# Reading the interface of a minibinder for a YhcG N-terminal domain

The starting design is a 65-residue minibinder with three helices. It lies against a mostly helical face of its target, a YhcG N-terminal domain-containing protein from Bacteroidota. Nothing here has been measured: every structure and every change in binding is a computed prediction.

Target sequence: MNQIIIHQQFIQDIKTIVNSARGNAYRAINTTMVAAYWHIGQRIVEEEQNGQHRAEYGKYILKELSNALNNEFGKGFDERELSRMRQFYLTFPIRDSLRPELTWTHYRTLIRVENEQAYFYC

Starting binder: SEMERLEDVYEMFMSQQGRFVEENDGEAAERIARALANLKRDFEKAKAEGDAKGMREAIENFMNN

Structure prediction before any mutation:
Amino acid sequence: MNQIIIHQQFIQDIKTIVNSARGNAYRAINTTMVAAYWHIGQRIVEEEQNGQHRAEYGKYILKELSNALNNEFGKGFDERELSRMRQFYLTFPIRDSLRPELTWTHYRTLIRVENEQAYFYC
Amino acid sequence: SEMERLEDVYEMFMSQQGRFVEENDGEAAERIARALANLKRDFEKAKAEGDAKGMREAIENFMNN
Repeated sequence: MNQIIIHQQFIQDIKTIVNSARGNAYRAINTTMVAAYWHIGQRIVEEEQNGQHRAEYGKYILKELSNALNNEFGKGFDERELSRMRQFYLTFPIRDSLRPELTWTHYRTLIRVENEQAYFYC
Repeated sequence: SEMERLEDVYEMFMSQQGRFVEENDGEAAERIARALANLKRDFEKAKAEGDAKGMREAIENFMNN
């Protein structure tokens, strides 16, 4: 292998490392956002179950949640968006259709999963 | 219905990730914008064909990307 080929491979190796790091950074942002919406949806469904699925309670919690989140975080959490996050959780439960373990591993590490995981995980 | 539920999820991603793209500059925003474009193309094609499996796959590909 001559000296010119060795230098090109060294440079290409560094380019590969940089491109991989940038790709990983993008995926980390996307997976964090996806996981947040899913867990917001999960928590909304859990709260509705605590209200015994009364329709008036479900409308009340989304309205109150929307007001609180928009006050603290700005736009992006109106009732329609929160309802869509609820639907996201119901449509893509971990055991049902979604296998992005890398996506969910990041979020679950940050949040500390409490007790419900065992019977779906095992 | 399954297609209505999948459309709600699709619209959530278009809105939430779309807002991130609008509010940010740089490589991450560019890559998410491209991922949104791919999601839109594949999801809308599957929806027009009545293909709920294709609609779900488009969303799953976006989440894994």

The binder's first helix supplies most of the contact. Leu6, Val9, Met12 and Phe13 cover a surface built around target Tyr37, Phe88 and Phe92, while Gln16 and Gln17 add hydrogen bonds. The second helix rests against target Arg22 and Tyr26, and the third helps surround target Phe92.

Each variant is built on the best design so far, called the baseline, and compared with it. Residues belong to the binder unless marked as the target's.

## Gln16 and the third helix

Gln16Asn + Glu60Ala shortens two side chains. Gln16 lies against target Tyr37 and Met85 and hydrogen-bonds to target Glu81 and the backbone of target Gly76, while Glu60 touches target Phe92. This variant should bind far less avidly than the baseline. No reliable bound arrangement emerges. Asparagine may be too short to reach glutamine's partners, though Glu60Ala could also contribute.

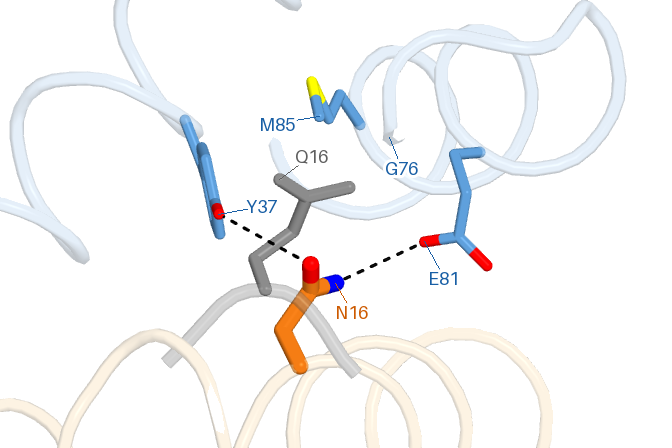
Gln16Asn, with the old side chain in gray, the new one in orange, and target Tyr37, Gly76, Glu81 and Met85 in blue. In every panel, a dashed line is a polar contact in that particular model; only those that persist from model to model count as bonds in the text.

Gln16Asp + Arg56Ser changes the same glutamine along with an arginine that touches target Phe92 and hydrogen-bonds to the backbone of target Thr91. The pair is predicted to be strongly affinity-lowering, and the binder's placement becomes uncertain. Aspartate would put a negative charge near target Glu81, a plausible cost that cannot be separated from losing the arginine.

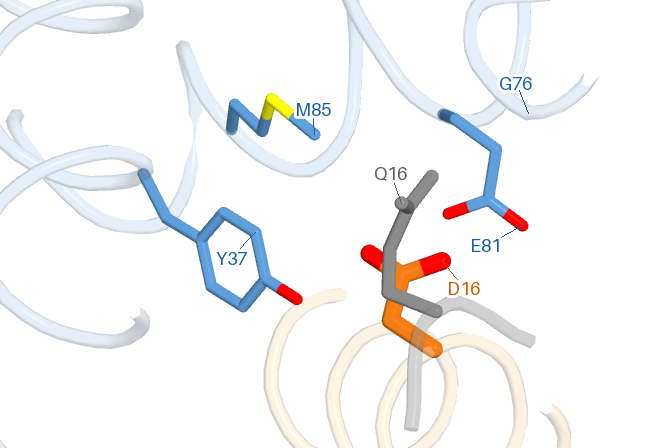
Gln16Asp beside target Tyr37, Gly76, Glu81 and Met85.

Asn64Leu replaces a residue that only grazes target Thr103. In the model, it behaves about like the baseline. The leucine finds no lasting contact, which suggests it has little to offer at this edge.

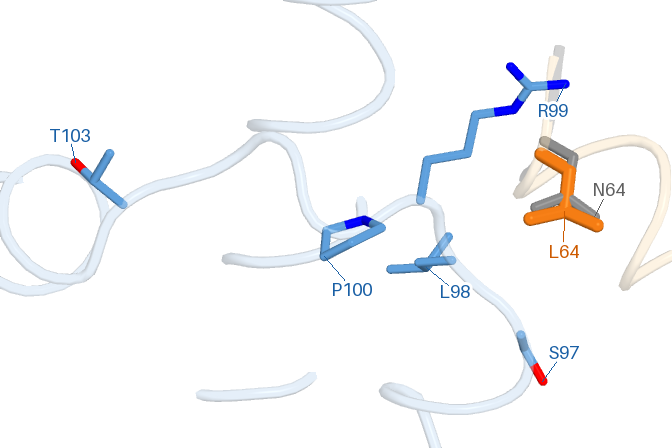
Asn64Leu near target Ser97, Leu98, Arg99, Pro100 and Thr103.

## Around target Phe88 and Phe92

Val9Ile adds a carbon to a side chain resting on target Phe88 and Phe92. As far as predicted binding goes, it is neutral. Isoleucine also reaches target Gln87 and Thr91, but contacts shift elsewhere, and Ser15 loses its hydrogen bond to target Glu81. The gains and losses may cancel, and Val9 stays.

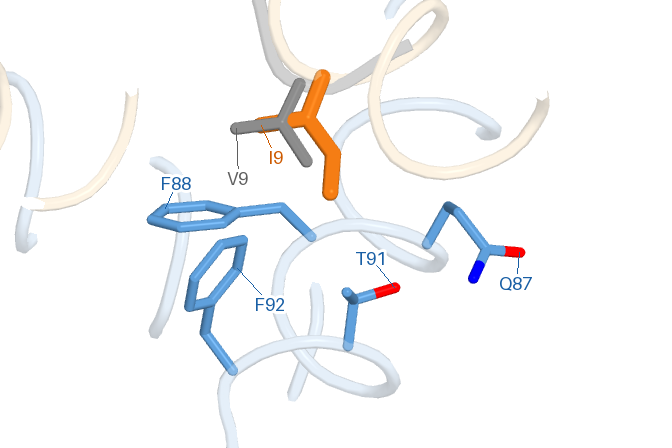
Val9Ile with target Gln87, Phe88, Thr91 and Phe92.

Phe13Tyr adds a hydroxyl to a ring nestled among target Val34, Tyr37 and Phe88. The binder is expected to hold the target far less avidly than the baseline does, and it cannot be placed with confidence. A likely explanation is that this greasy site offers the hydroxyl neither room nor a good partner.

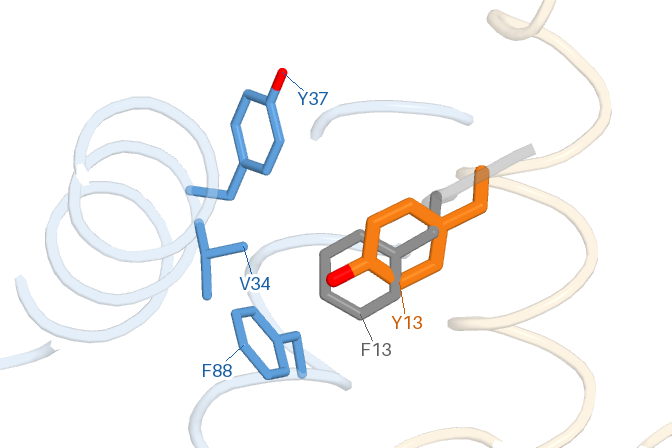
Phe13Tyr laid onto the earlier design's pose, with target Val34, Tyr37 and Phe88.

Leu6Glu puts an acid where leucine touches target Phe92. The prediction marks it as sharply affinity-lowering, with no dependable complex to inspect. A carboxylate is costly to remove from water, so it probably makes a poor cover for that ring.

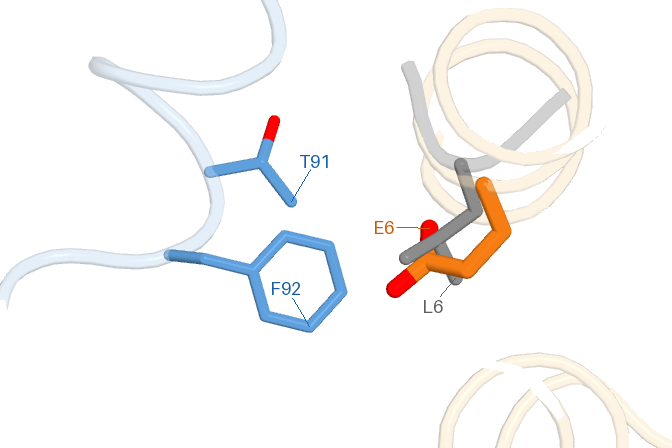
Leu6Glu next to target Thr91 and Phe92.

## The flanks at target Tyr26 and Arg84

Ile32Phe + Phe62Asp alters Ile32, which leans on target Tyr26, and Phe62, whose backbone hydrogen-bonds to target Asn30. The variant is modelled as a severely compromised binder, without a trustworthy position on the target. The new ring might crowd its neighbors, or the aspartate might disturb the binder's own packing.

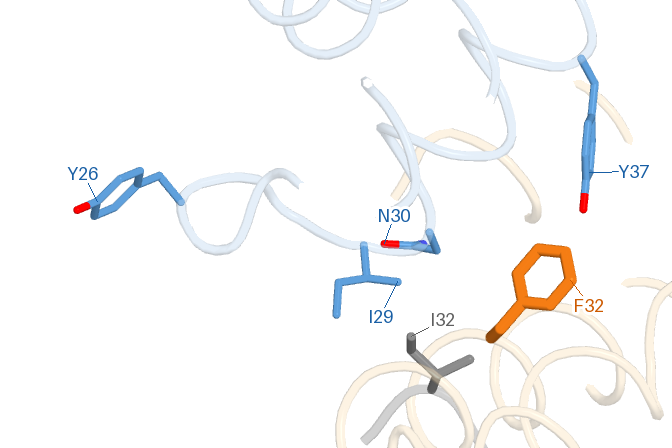
Ile32Phe with target Tyr26, Ile29, Asn30 and Tyr37.

Glu11Asp shortens an acid lying along target Arg84. For binding, the computed effect is neutral. Aspartate keeps the contact and forms a salt bridge with that arginine, but such bridges often add little when water competes for both charges. The starting design remains the baseline.

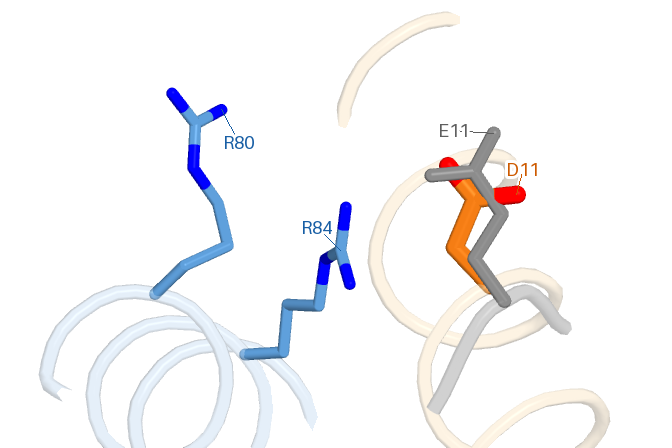
Glu11Asp beside target Arg80 and Arg84.

## The surface around target Tyr37

Gln16Tyr, on its own, puts a ring in place of the amide that links target Gly76 and Glu81. This binder should bind much less avidly than the baseline. Its bound geometry is unresolved, but tyrosine is probably too bulky and rigid to reproduce glutamine's hydrogen bonds.

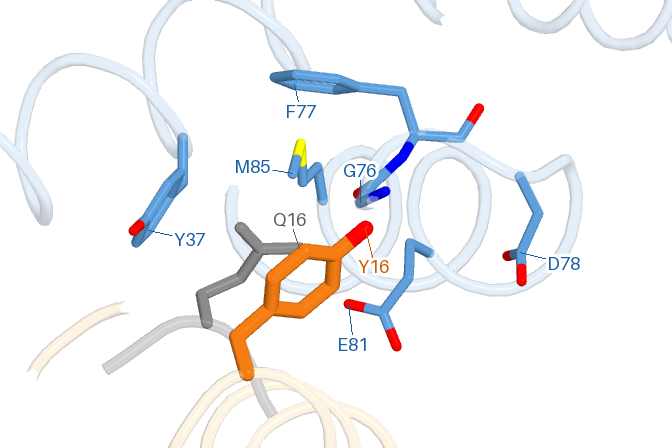
Gln16Tyr laid onto the earlier design's pose, among target residues including Tyr37, Gly76, Glu81 and Met85.

Gln17Phe replaces the neighboring glutamine, which hydrogen-bonds to target Asn30 and touches target Met33. It is predicted to be affinity-enhancing and becomes the baseline. The ring spreads across target Met33, Val34 and Tyr37, and Gln16 gains a hydrogen bond to that tyrosine. Burying this nonpolar patch apparently outweighs losing the bond to target Asn30, Phe13's contact with target Tyr37 and Ser15's bond to target Glu81.

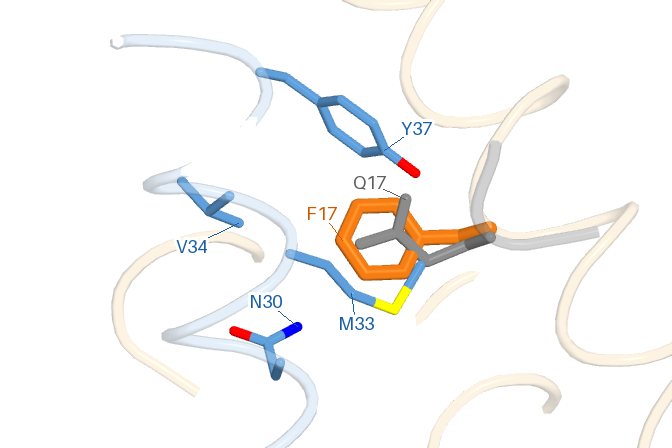
Gln17Phe with target Asn30, Met33, Val34 and Tyr37.

Phe17Leu exchanges that ring on target Met33, Val34 and Tyr37 for a smaller, branched side chain. In the model, it behaves as a much poorer binder, so Phe17 stays. Leucine misses target Val34, and the bond from Gln16 to target Tyr37 disappears, although Ser15 regains its own. The site seems to need the ring's reach and shape as well as its greasiness.

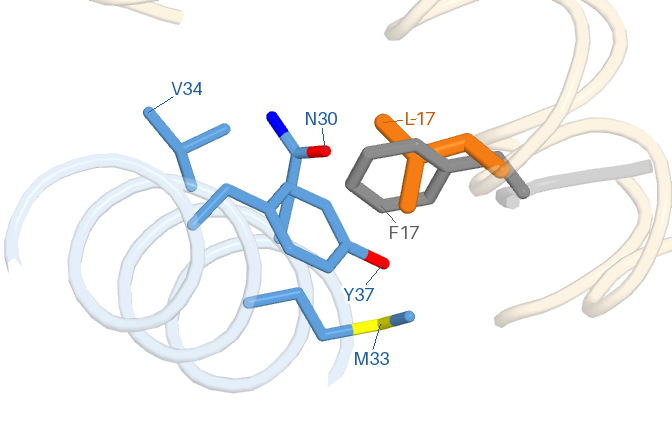
Phe17Leu with target Asn30, Met33, Val34 and Tyr37.

## The second helix at target Ala25 and Ile29

Glu4Asp + Ala28Val changes Glu4, which has no stable target contact, and Ala28, which just brushes target Tyr26 and Ile29. As far as predicted binding goes, the pair is beneficial, and both mutations carry forward. Val28 settles against target Ala25, Tyr26 and Ile29, while Asp4 stays out of the interface. Arg31 now meets target Arg22, which loses its salt bridge to Glu27. Valine filling a gap is the natural reading, but neither mutation is tested alone.

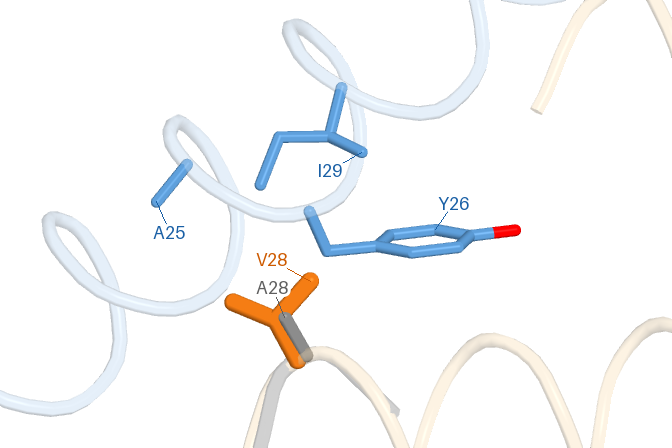
Ala28Val facing target Ala25, Tyr26 and Ile29.

Val28Ile enlarges the side chain now touching target Ala25, Tyr26 and Ile29. The variant should bind about as avidly as the baseline. Isoleucine keeps target Ala25 and Ile29 but gives up the tyrosine, so the extra carbon seems to buy nothing. Val28 remains.

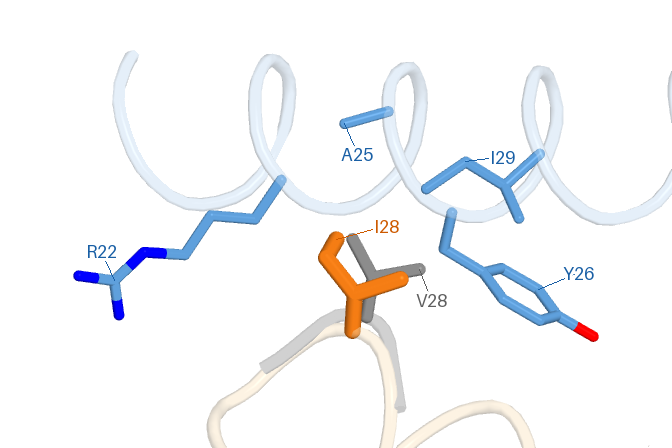
Val28Ile with target Arg22, Ala25, Tyr26 and Ile29.

## Where the first and third helices meet the target

Val9Ser + Ile59Ser makes two side chains small and polar. Both originally touch target Phe92, and Val9 also meets target Phe88. The pair is computed to be strongly affinity-lowering. Ser9 retains only target Phe88, and Ser59 hardly reaches target Phe92. Uncovering that ring is the likely cost, though each mutation's share is unknown.

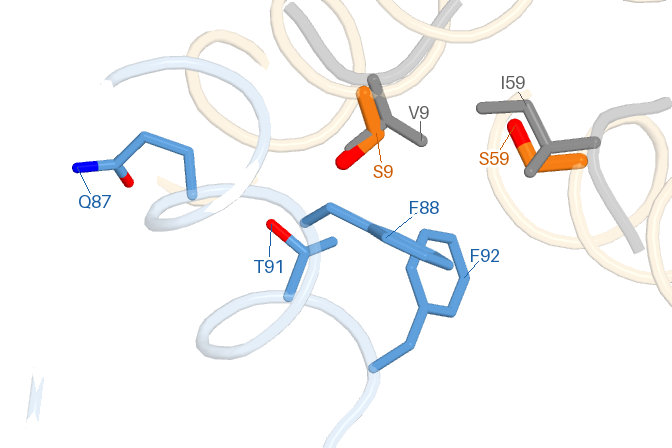
Val9Ser + Ile59Ser around target Gln87, Phe88, Thr91 and Phe92.

Met63Phe replaces a methionine that, in this baseline, touches target Val34, Phe88, Phe92 and Trp104. It is modelled as a weaker binder and is set aside. Phenylalanine loses target Trp104 while keeping the others, suggesting that a flexible chain follows this pocket better than a flat ring.

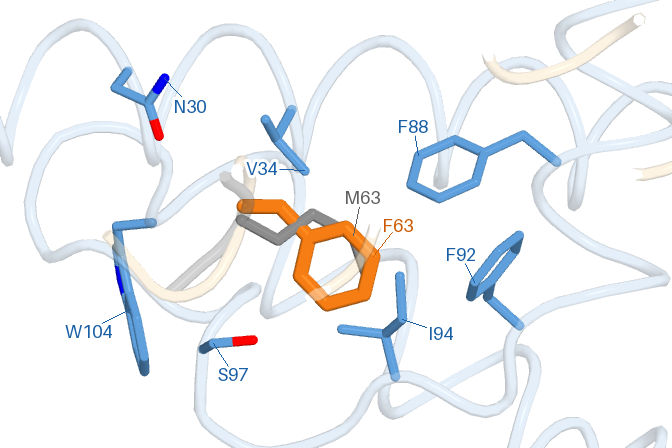
Met63Phe among target residues including Val34, Phe88, Phe92 and Trp104.

## Contacts with target Tyr26 and Glu81

Ser15Lys + Ile32Val lengthens a residue that now only skims target Glu81 and shortens the one on target Tyr26. For predicted binding, the combination is highly detrimental. Lys15 lies against target Glu81 without a salt bridge, and Val32 still touches the tyrosine. These contacts do not explain so large a drop.

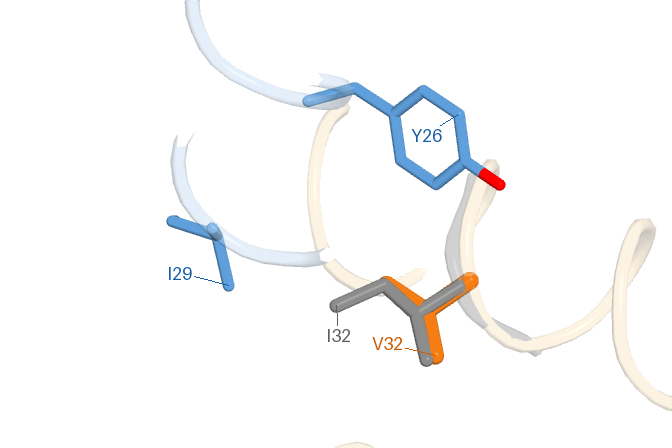
Ile32Val beside target Tyr26 and Ile29.

Ile32Met offers target Tyr26 a longer, unbranched neighbor in place of isoleucine. This binder should bind more avidly than the baseline, and it takes over that role. Methionine touches the same tyrosine, and Glu27 recovers its salt bridge to target Arg22. Its flexibility and its comfort in a helix may let the second helix sit more favorably.

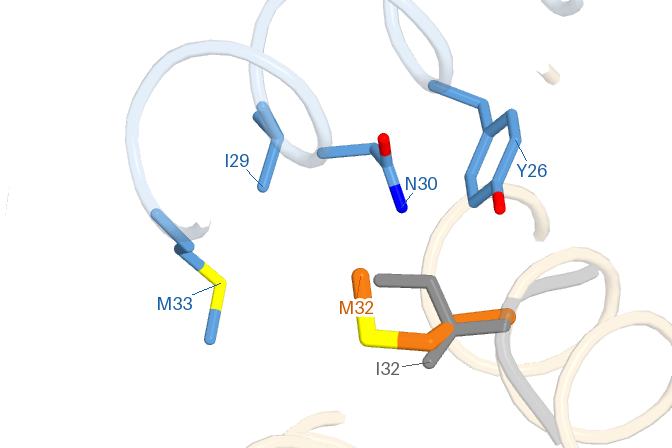
Ile32Met with target Tyr26, Ile29, Asn30 and Met33.

## Polar contacts across the interface

Gln16His + Glu27Ser changes the glutamine bonded to target Tyr37, Gly76 and Glu81, plus the acid paired with target Arg22. The prediction classes it as affinity-lowering. Histidine preserves the glutamine's hydrogen bonds, while serine touches target Arg22 but cannot form a salt bridge. The missing charge pair may be responsible, though a subtler cost from histidine is also possible.

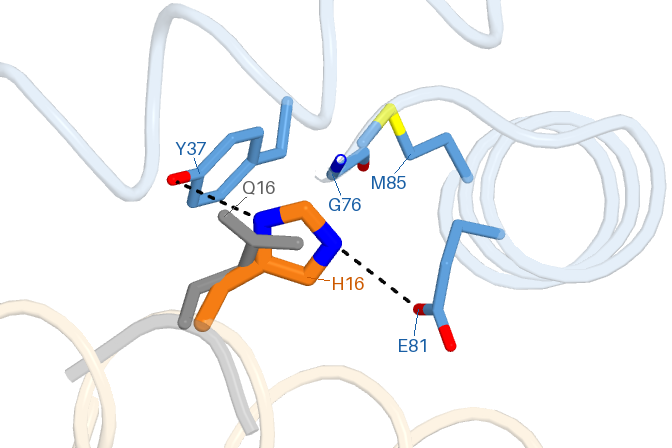
Gln16His with target Tyr37, Gly76, Glu81 and Met85.

Arg5Asn + Phe62Arg replaces Arg5, which rests on target Gln87, and Phe62, now only in glancing contact with target Tyr26 and Asn30. In the model, the variant is roughly equivalent to the baseline and is not kept. Asn5 holds its contact and Arg62 hydrogen-bonds to target Asn30. The first helix also gains contacts, but Glu27 loses its salt bridge, perhaps offsetting them.

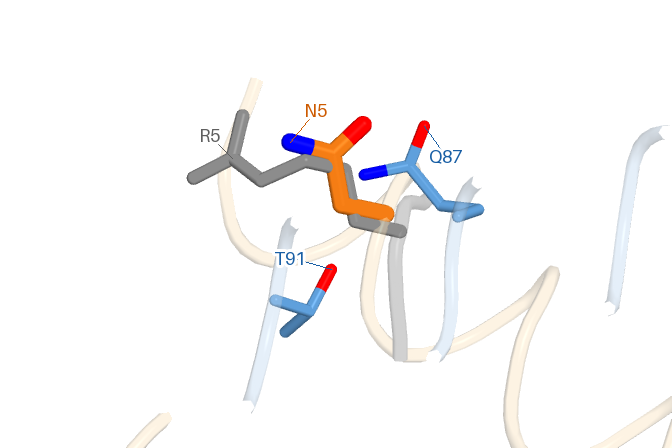
Arg5Asn near target Gln87 and Thr91.

## What this target wants

The best design carries Glu4Asp + Gln17Phe + Ala28Val + Ile32Met. It is predicted to bind far better than the starting design, and its interface is modelled with confidence.

Final binder: SEMDRLEDVYEMFMSQFGRFVEENDGEVAERMARALANLKRDFEKAKAEGDAKGMREAIENFMNN

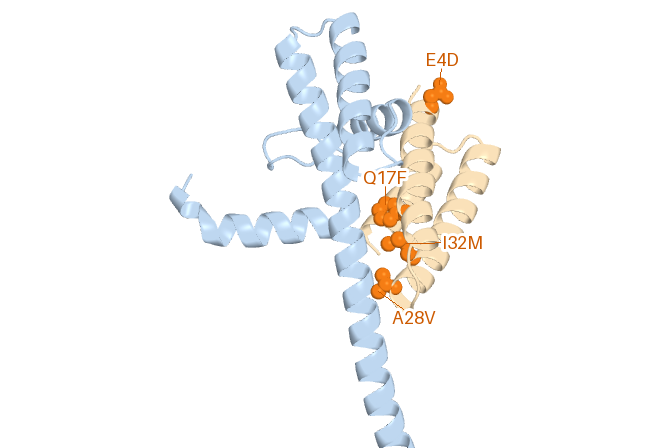
The final complex, with the target in pale blue, the binder in pale orange and side chains that differ from the start as orange spheres.

The predictions favor well-fitted nonpolar cover over the target's aromatic residues. Leu6, Val9, Phe13, Ile59 and Met63 surround target Phe88 and Phe92, with isoleucine tolerated at position 9. Phenylalanine is the preferred choice tried at position 17, spanning target Met33, Val34 and Tyr37. Near target Tyr26, the favored designs have methionine at position 32 and valine or isoleucine at 28. Met12 and Phe20 also line the interface but remain untested.

Among polar contacts, the predictions favor keeping Gln16, whose amide reaches target Tyr37, Gly76 and Glu81, and possibly Glu27 opposite target Arg22. Extra polar bonds from positions 11 and 62 come with no clear predicted gain.

The clearest changes to avoid are an acid at position 6, tyrosine at 13 or 16, leucine at 17 and phenylalanine at 63. With less certainty, because they come from paired mutations, the predictions also disfavor shortening Gln16 and placing serines at 9 and 59.